Editing a nanobody against an HNH domain-containing protein

The target, an HNH domain-containing protein or one domain of it, had this sequence: MTDKELDHYNKQQYKKMLAKIKEDSGCVDCGISNHIILDFDHIRDKKYNVSRMIHDGFSWKAIKKEIEKCEVVCANCHRIRTHNRLAG

The starting nanobody had this sequence: QVQLVESGGGLVQAGGSLRLSCAASGSTFNILTMGWYRQAPGKQREVVATSKTGGGERYADSVKGRFTISRDNDKNTVDLQMNNLKPEDTADYYCRAARRIRPGIYKSYWGQGTQVTVSS

The two are predicted to dock like this:
């Protein structure tokens, strides 16, 4: 297996692992479990955008560490949270 | 593991009231959100009301002013007082708890459901 093939394989596994994390959680606010519409919403100390970290080549250890700062929310609830923070 | 048991469903006339109750047992540490959801035949399950630890209740628009969620964090229970019931409130009602099992990692737990039927 070439280095490029291993990198591709790892990225696909990380995508599957993120999807499972989202589905097991469901949206923390409303409970919808379809991972396609679920995001990681930072509740502290944002350093990276989790959705881009796989494509940017981060290790799973780094992705897990960033996820520790997040709650899983659906797009609608994420937009509501963002609005409430700005109106604050 | 968390087990959720719903009770309080039944048949009621339009305009009437019911109180649903849900008790969580097992590994109930770190429950963040408890809530009530419903599913009518042939429809997707929808949120009815949720209560976050530390306050913050949210309601579906269709039940605002009629339903009240209340939570007892010491007993790990969540209740739904349903007033002025309408035939369109007929559904299976499910309790949910979202628990943080590790930093950043949450899991949803669901009850088996309790049927509410509102006759016209």
């Amino acid at each position: 297996m070439t280095d490029k093939e291993l990198d591709h394989y790892n990225k696909q596994q990380y995508k599957k692992m993120l999807a499972k994390i989202k589905e097991d959680s469901g949206c923390v606010d409303c409970g919808i479990s379809n991972h396609i519409i679920l995001d990681f919403d930072h509740i502290r100390d944002k350093k990276y955008n989790v959705s881009r970290m796989i494509h940017d080549g981060f290790s799973w250890k780094a992705i897990k560490k960033e996820i520790e700062k997040c709650e899983v929310v659906c797009a609608n609830c994420h937009r509501i949270r963002t609005h409430n923070r700005l109106a604050g | 593991q968390v087990q959720l048991v719903e009770s309080g469903g039944g048949l009621v006339q339009a305009g009437g009231s019911l109180r649903l109750s849900c008790a969580a047992s097992g590994s109930t540490f770190n429950i963040l959100t408890m809530g009530w959801y419903r599913q009518a035949p042939g429809k997707q399950r929808e949120v009815v009301a949720t209560s976050k630890t530390g306050g913050g209740e949210r309601y579906a628009d269709s039940v605002k002013g009629r339903f009240t969620i209340s939570r007892d964090n010491d007993k790990n229970t969540v209740d739904l007082q349903m007033n002025n019931l309408k035939p369109e409130d007929t559904a299976d009602y499910y309790c949910r708890a979202a628990r943080r099992i590790r930093p950043g990692i949450y899991k949803s737990y669901w009850g088996q459901g309790t049927q509410v039927t509102v006759s016209s």

The site centered on a target loop, G26 to G31, and the helical residues before it, including I21, D24 and S25. It extended to helical I67, E68 and R81 and to strand residues C70 and E71, mixing exposed backbone, nonpolar groups and mostly acidic charges.

All structures and binding effects described here were predicted by a model, and none is an experimental finding. Both chains are numbered sequentially, without an antibody numbering scheme. Each round edited the best nanobody so far, called the reference, and was compared with it. The first reference was the starting design, which the model could not place reliably on the target.

Round 1 introduced A98L/Y106H in the binder's CDR3 loop, and the calculation favored the pair. A defined complex emerged, with L98 resting against target V28 and the backbone of H106 hydrogen bonding to that of target S25. Leucine reaches farther than alanine and suits a nonpolar partner such as valine, but the two contributions could not be separated. This design became the reference.

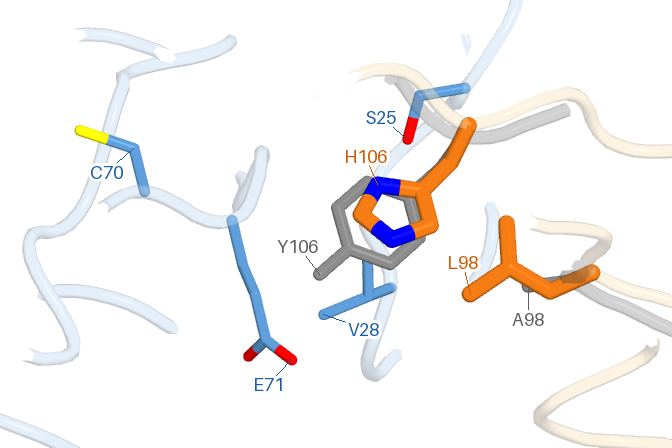
A98L and Y106H near target S25, V28, C70 and E71, with old side chains gray, new ones orange and target residues blue. Dashes in these pictures mark polar contacts in a single prediction; only those that persist from model to model count as bonds in the text.

In round 2, R58L/L98A was strongly disfavored by the calculation. Binder R58, in CDR2, had grazed target D29, and L98 had covered target V28. With one charge removed and the leucine cut back to a methyl group, no reliable binding geometry remained. Both edits were discarded.

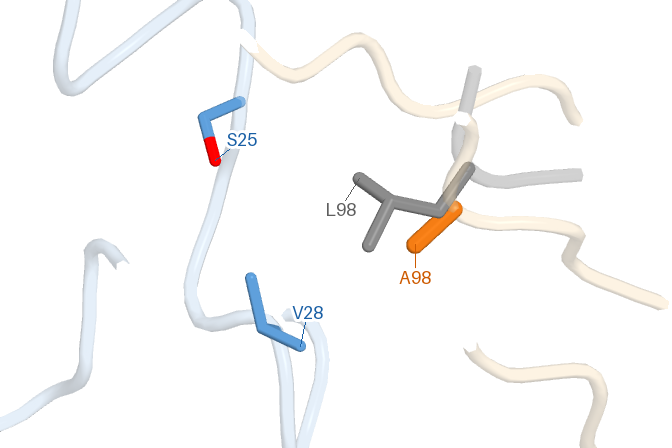
L98A beside target S25 and V28.

Round 3 tested R58L alone, which was disfavored, though less severely. Leucine made no lasting contact where arginine had brushed target D29, suggesting that a positive charge was useful near this aspartate. The milder loss implied that L98A had added to the damage in round 2. R58 stayed.

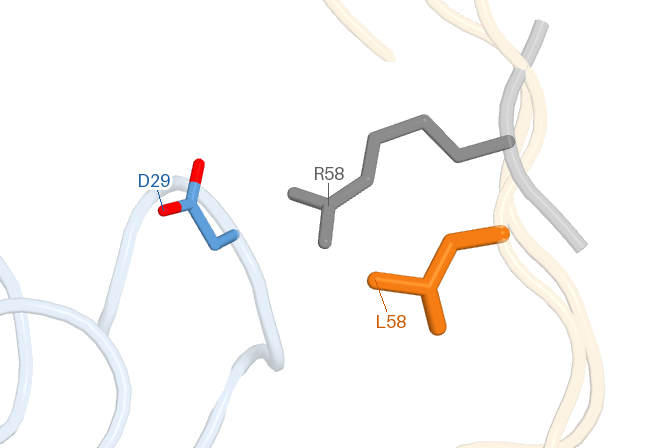
R58L near target D29.

The CDR3 edits P103R/S108H, in round 4, were heavily disfavored. Binder P103 had lain against target E68, while S108 had hydrogen bonded to the backbones of target D24 and S25. The variant could not be placed with confidence. Losing proline's rigidity or serine's hydroxyl might have been responsible, and neither edit was kept.

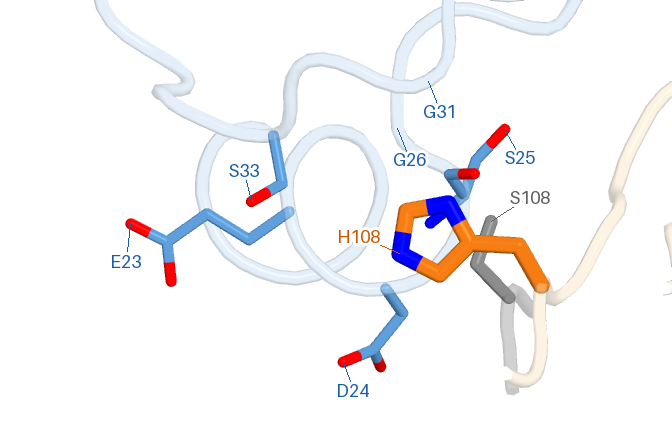
S108H among target E23, D24, S25, G26, G31 and S33.

Round 5 combined F29S/K52R/R102S, one edit in each CDR, and the calculation favored the result. Binder positions 29 and 102 had no steady target contact before or after. At 52, arginine just reached target E71, which lysine had not. A longer basic side chain suits a glutamate, but so light a touch did not establish the cause of the gain. All three edits entered the reference.

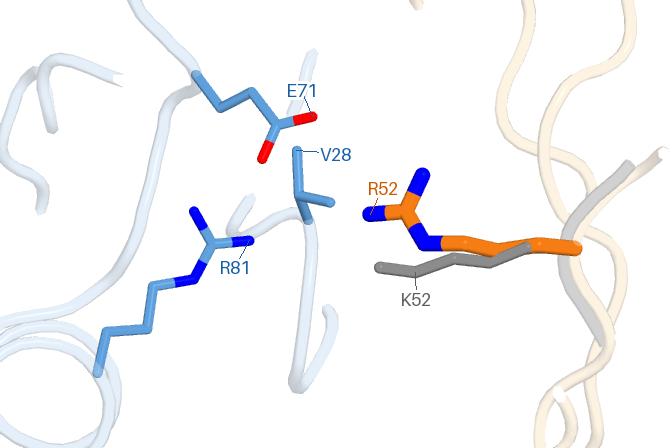
K52R with target V28, E71 and R81.

For round 6 the edits were L98F/S108K, and the calculation strongly disfavored them. They replaced the leucine on target V28 and the serine bonded to target D24 and S25 with larger side chains. The model no longer settled on a complex, although either edit could have been at fault. The reference was unchanged.

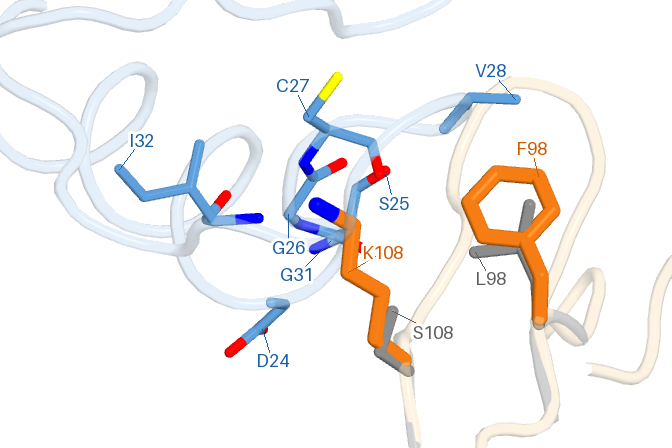
L98F/S108K laid onto the earlier design's pose, around target D24 to V28, G31 and I32.

L98F by itself, in round 7, was also sharply disfavored. This edit was enough to lose the defined complex. Phenylalanine is nonpolar like leucine, so its broad, rigid ring was probably the wrong shape for the space beside target V28. Leucine was retained.

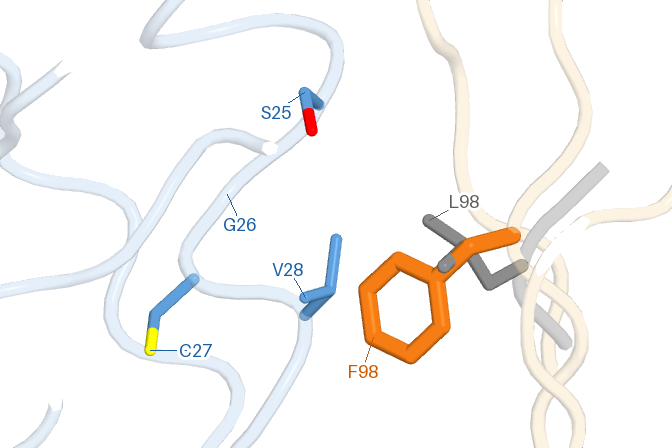
L98F against target S25, G26, C27 and V28.

Round 8 made the CDR2 edit G55R, which the calculation favored. Glycine had made no steady contact, whereas arginine formed a salt bridge with target E71, though it also approached the like-charged target R81. Binder framework residue Y37 gained a hydrogen bond to the backbone of target D29. These attractions apparently outweighed any repulsion, and R55 was carried forward.

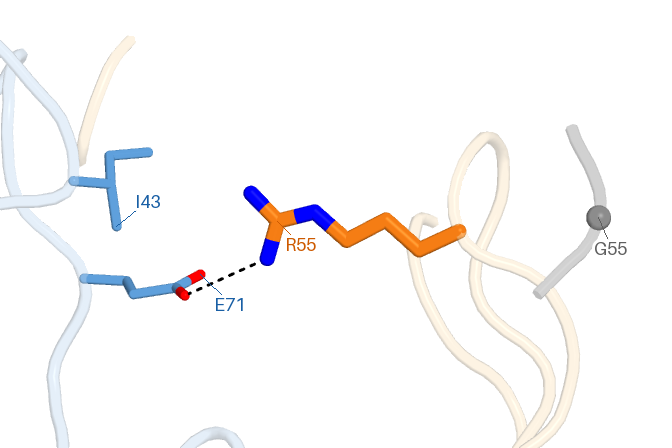
G55R near target I43 and E71, with the old binder laid onto the new pose.

Round 9 applied L98F to this updated reference, where it was strongly disfavored. This time a complex was predicted, with phenylalanine on target V28, but the surrounding contacts shifted. Binder Y37 moved its hydrogen bond from target D29 to V28 and left target C30, which binder Q44 now touched. Binder V47 gained a backbone bond to target D29, and binder R52 lost the salt bridge it had by then formed with target E71. The ring seemed to fit only by displacing the binder, and it was rejected.

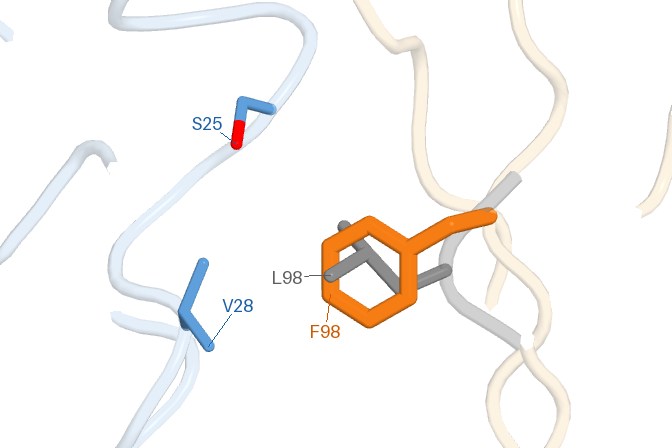
L98F next to target S25 and V28.

The calculation heavily disfavored R96L, the CDR3 edit of round 10. Arginine had donated hydrogen bonds to the backbone of target S25, C27 and V28. A leucine side chain can make none, which likely explained why no dependable complex was found. R96 remained.

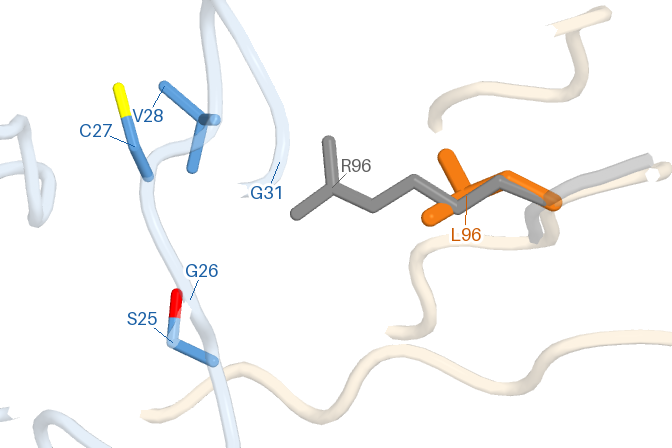
R96L facing target S25 to V28 and G31.

In round 11, E57P was neither favored nor disfavored to any clear degree. Neither residue at this CDR2 position held a contact with the target. The salt bridge from binder R55 to target E71 disappeared without evident cost, hinting that it was dispensable. The reference kept E57.

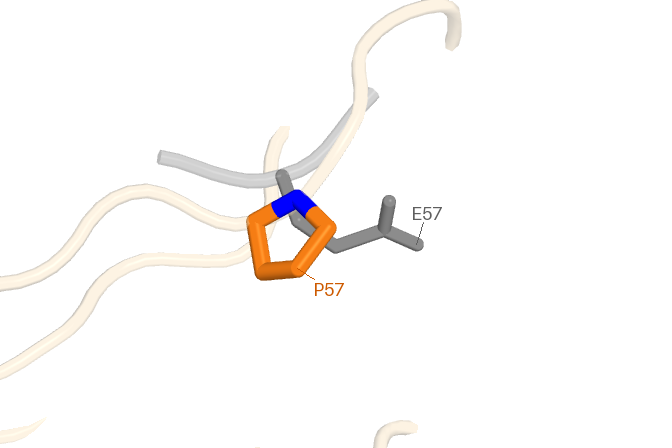
E57P, with no target residue close enough to be drawn.

Round 12 tried L98D, and the calculation strongly disfavored it. A short, charged side chain replaced the leucine on target V28, and the model lost confidence in the complex. Burying a carboxylate against valine would cost its hydration with little in return, a plausible reason for the loss. The edit was dropped.

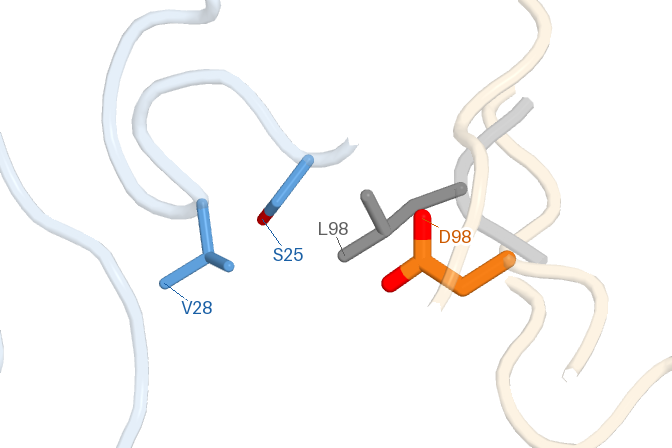
L98D near target S25 and V28.

R96L/L98F followed in round 13 and was severely disfavored. The pair removed arginine's hydrogen bonds to the target backbone and put a ring in place of the leucine on target V28, leaving no reliable pose. Each edit had been harmful alone, and neither rescued the other, so the reference stood.

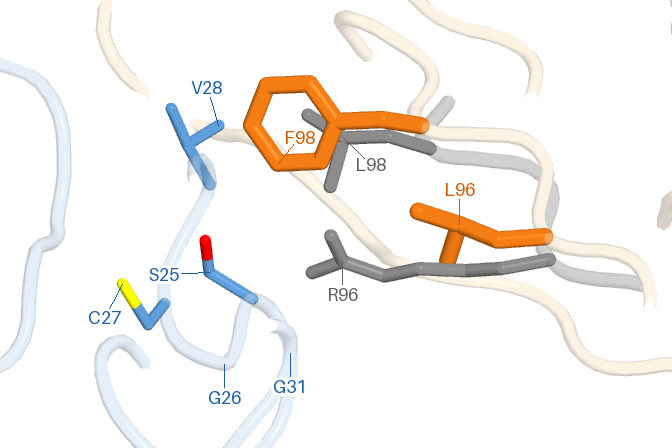
R96L/L98F with target S25 to V28 and G31.

Round 14 brought T33V in CDR1, an edit favored by the calculation. Neither threonine nor valine made steady contact with the target. Elsewhere, binder R58 formed a salt bridge with target D29 and binder L98 extended its packing to target S25, while binder R55 lost its bridge to target E71. Exchanging a hydroxyl for a methyl may have adjusted the binder's own packing and thereby its seating. V33 joined the reference.

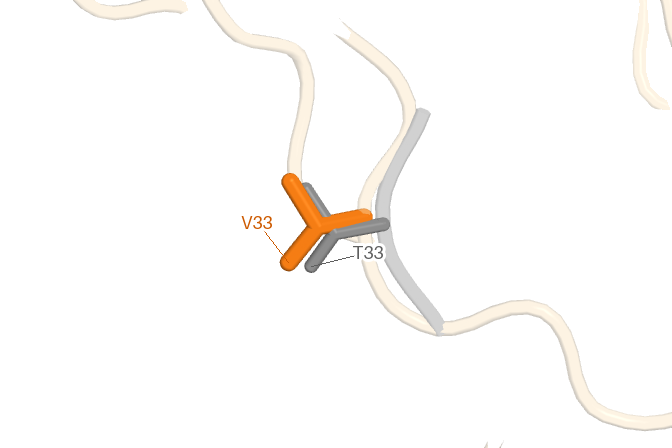
T33V, with no target residue near enough to be shown.

The calculation favored I101L/S108Q in round 15. Binder position 101 stayed clear of the target. Q108 preserved the backbone bond to target D24, packed against target S25 and G31, and hydrogen bonded to the backbone of G31 in place of S25. Binder R96 likewise gave up its bond to target S25 and settled against G31. Glutamine's longer polar arm offered a likely explanation, although it was not tested alone. Both edits were kept.

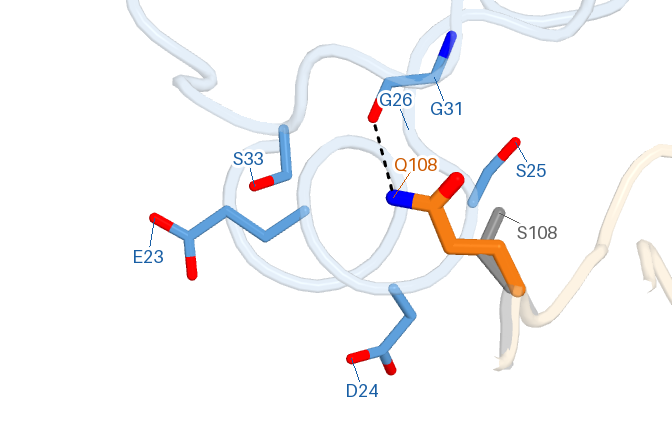
S108Q among target E23 to G26, G31 and S33.

Round 16 paired H106L/Q108S, which proved strongly disfavored. L106 kept histidine's backbone bond and packing with target S25. Serine at 108 restored the older hydrogen bonds from itself and binder R96 to target S25, and both lost their contact with target G31. That loss may have mattered, but a cost from removing histidine could not be excluded. The reference was retained.

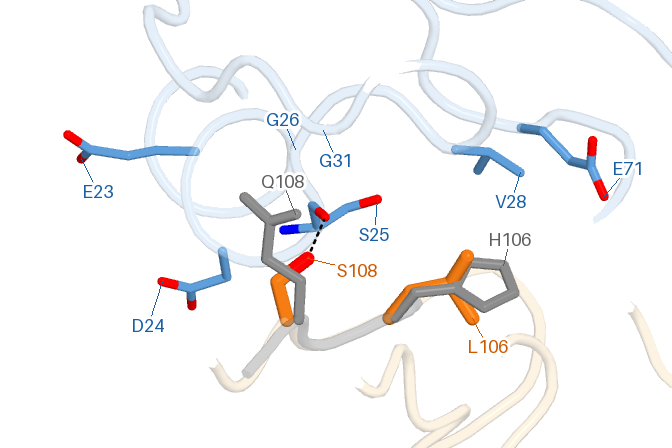
H106L/Q108S near target E23 to G26, V28, G31 and E71.

In round 17, the calculation heavily disfavored R52K/G104D. Lysine preserved arginine's salt bridge to target E71 and its proximity to target R81. Binder G104, in CDR3, had skimmed target I67, E68 and C70, whereas aspartate pressed on I67 and brought a negative charge close to E68. Repulsion there was the more visible liability, though the edits were not separated. Neither was adopted.

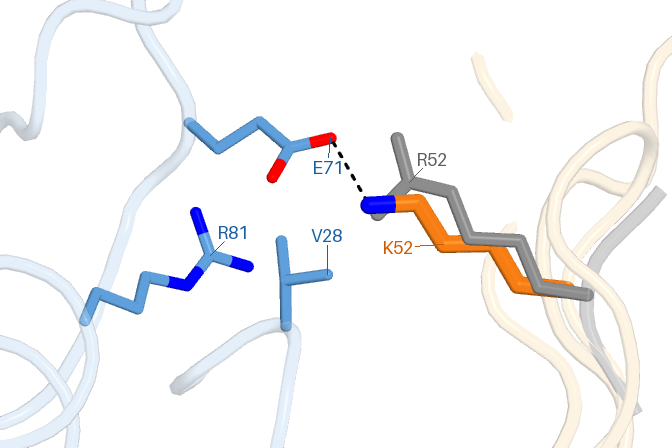
R52K beside target V28, E71 and R81.

L98V/G104L, in round 18, was strongly disfavored as well. No confident complex survived. Valine may have been too short to cover target S25 and V28 as leucine had, or the new leucine may have crowded target I67, E68 and C70 where glycine had fitted. Both edits were set aside.

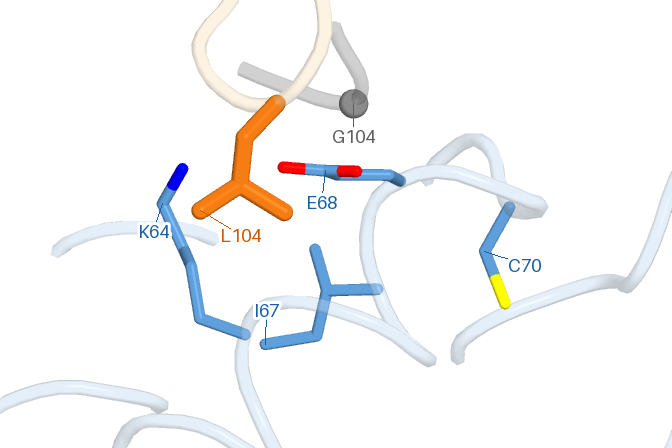
G104L laid onto the earlier design's pose, near target K64, I67, E68 and C70.

Round 19 tested R96K, and the calculation sharply disfavored it despite the conserved charge. Arginine had hydrogen bonded to the backbone of target C27 and V28 and packed on target G31, but lysine only brushed these residues. Binder L98 also lost contact with target S25. The loop appeared to need arginine's flat guanidinium group, which can donate to several backbone carbonyls at once. R96 was kept.

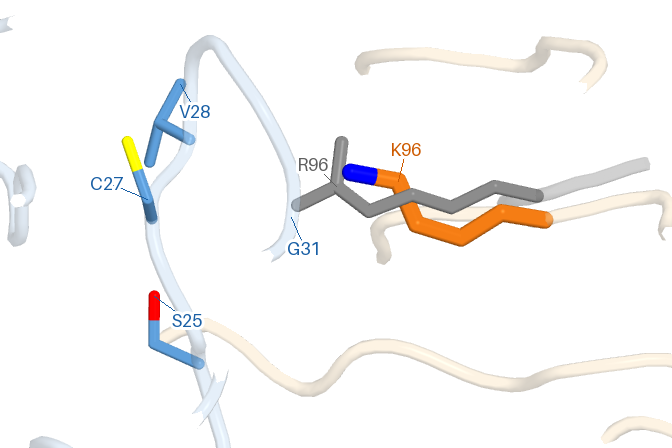
R96K facing target S25, C27, V28 and G31.

The best design was the reference from round 15, carrying F29S/T33V/K52R/G55R/A98L/I101L/R102S/Y106H/S108Q. The calculation favored it greatly over the start and gave it a confident interface.

Its sequence was: QVQLVESGGGLVQAGGSLRLSCAASGSTSNILVMGWYRQAPGKQREVVATSRTGRGERYADSVKGRFTISRDNDKNTVDLQMNNLKPEDTADYYCRALRRLSPGIHKQYWGQGTQVTVSS

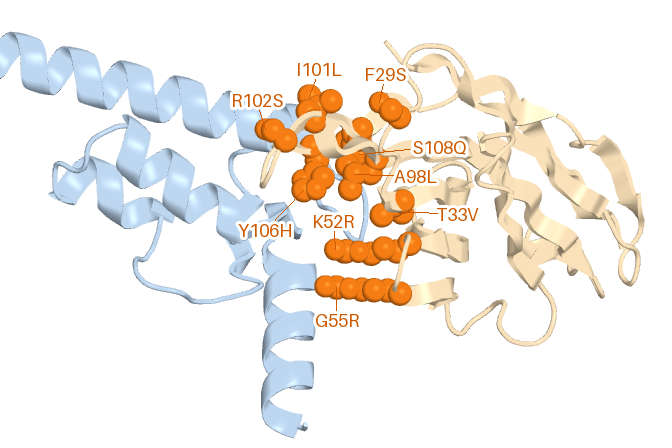
The final complex, with the target pale blue, the binder pale orange and side chains that differ from the start as orange spheres.

Against this target, the predictions favored a CDR3 fitted closely to the stretch from target D24 to G31. The clearest preferences were arginine at binder position 96, to bond with the target loop's backbone, and leucine at 98, to cover target S25 and V28. Binder H106 and Q108 paired with the backbone of target S25 and D24, and the long, neutral glutamine also reached target G31. Around this core, binder Y37, P103, I105 and W110 packed on target C30, E68, I21 and G31 respectively, though none was varied alone.

The predictions also favored basic residues facing the acidic rim, with binder R52 at target E71, K107 at target D24 and R58 retained near target D29. Binder V33 and R55 were favored without holding a direct contact in the final model. The choices to avoid were lysine or leucine at 96, an aromatic or acidic residue at 98, and leucine at 58. On the weaker evidence of paired edits, the predictions also argued against shortening L98 or replacing G104 with anything bulky or negatively charged.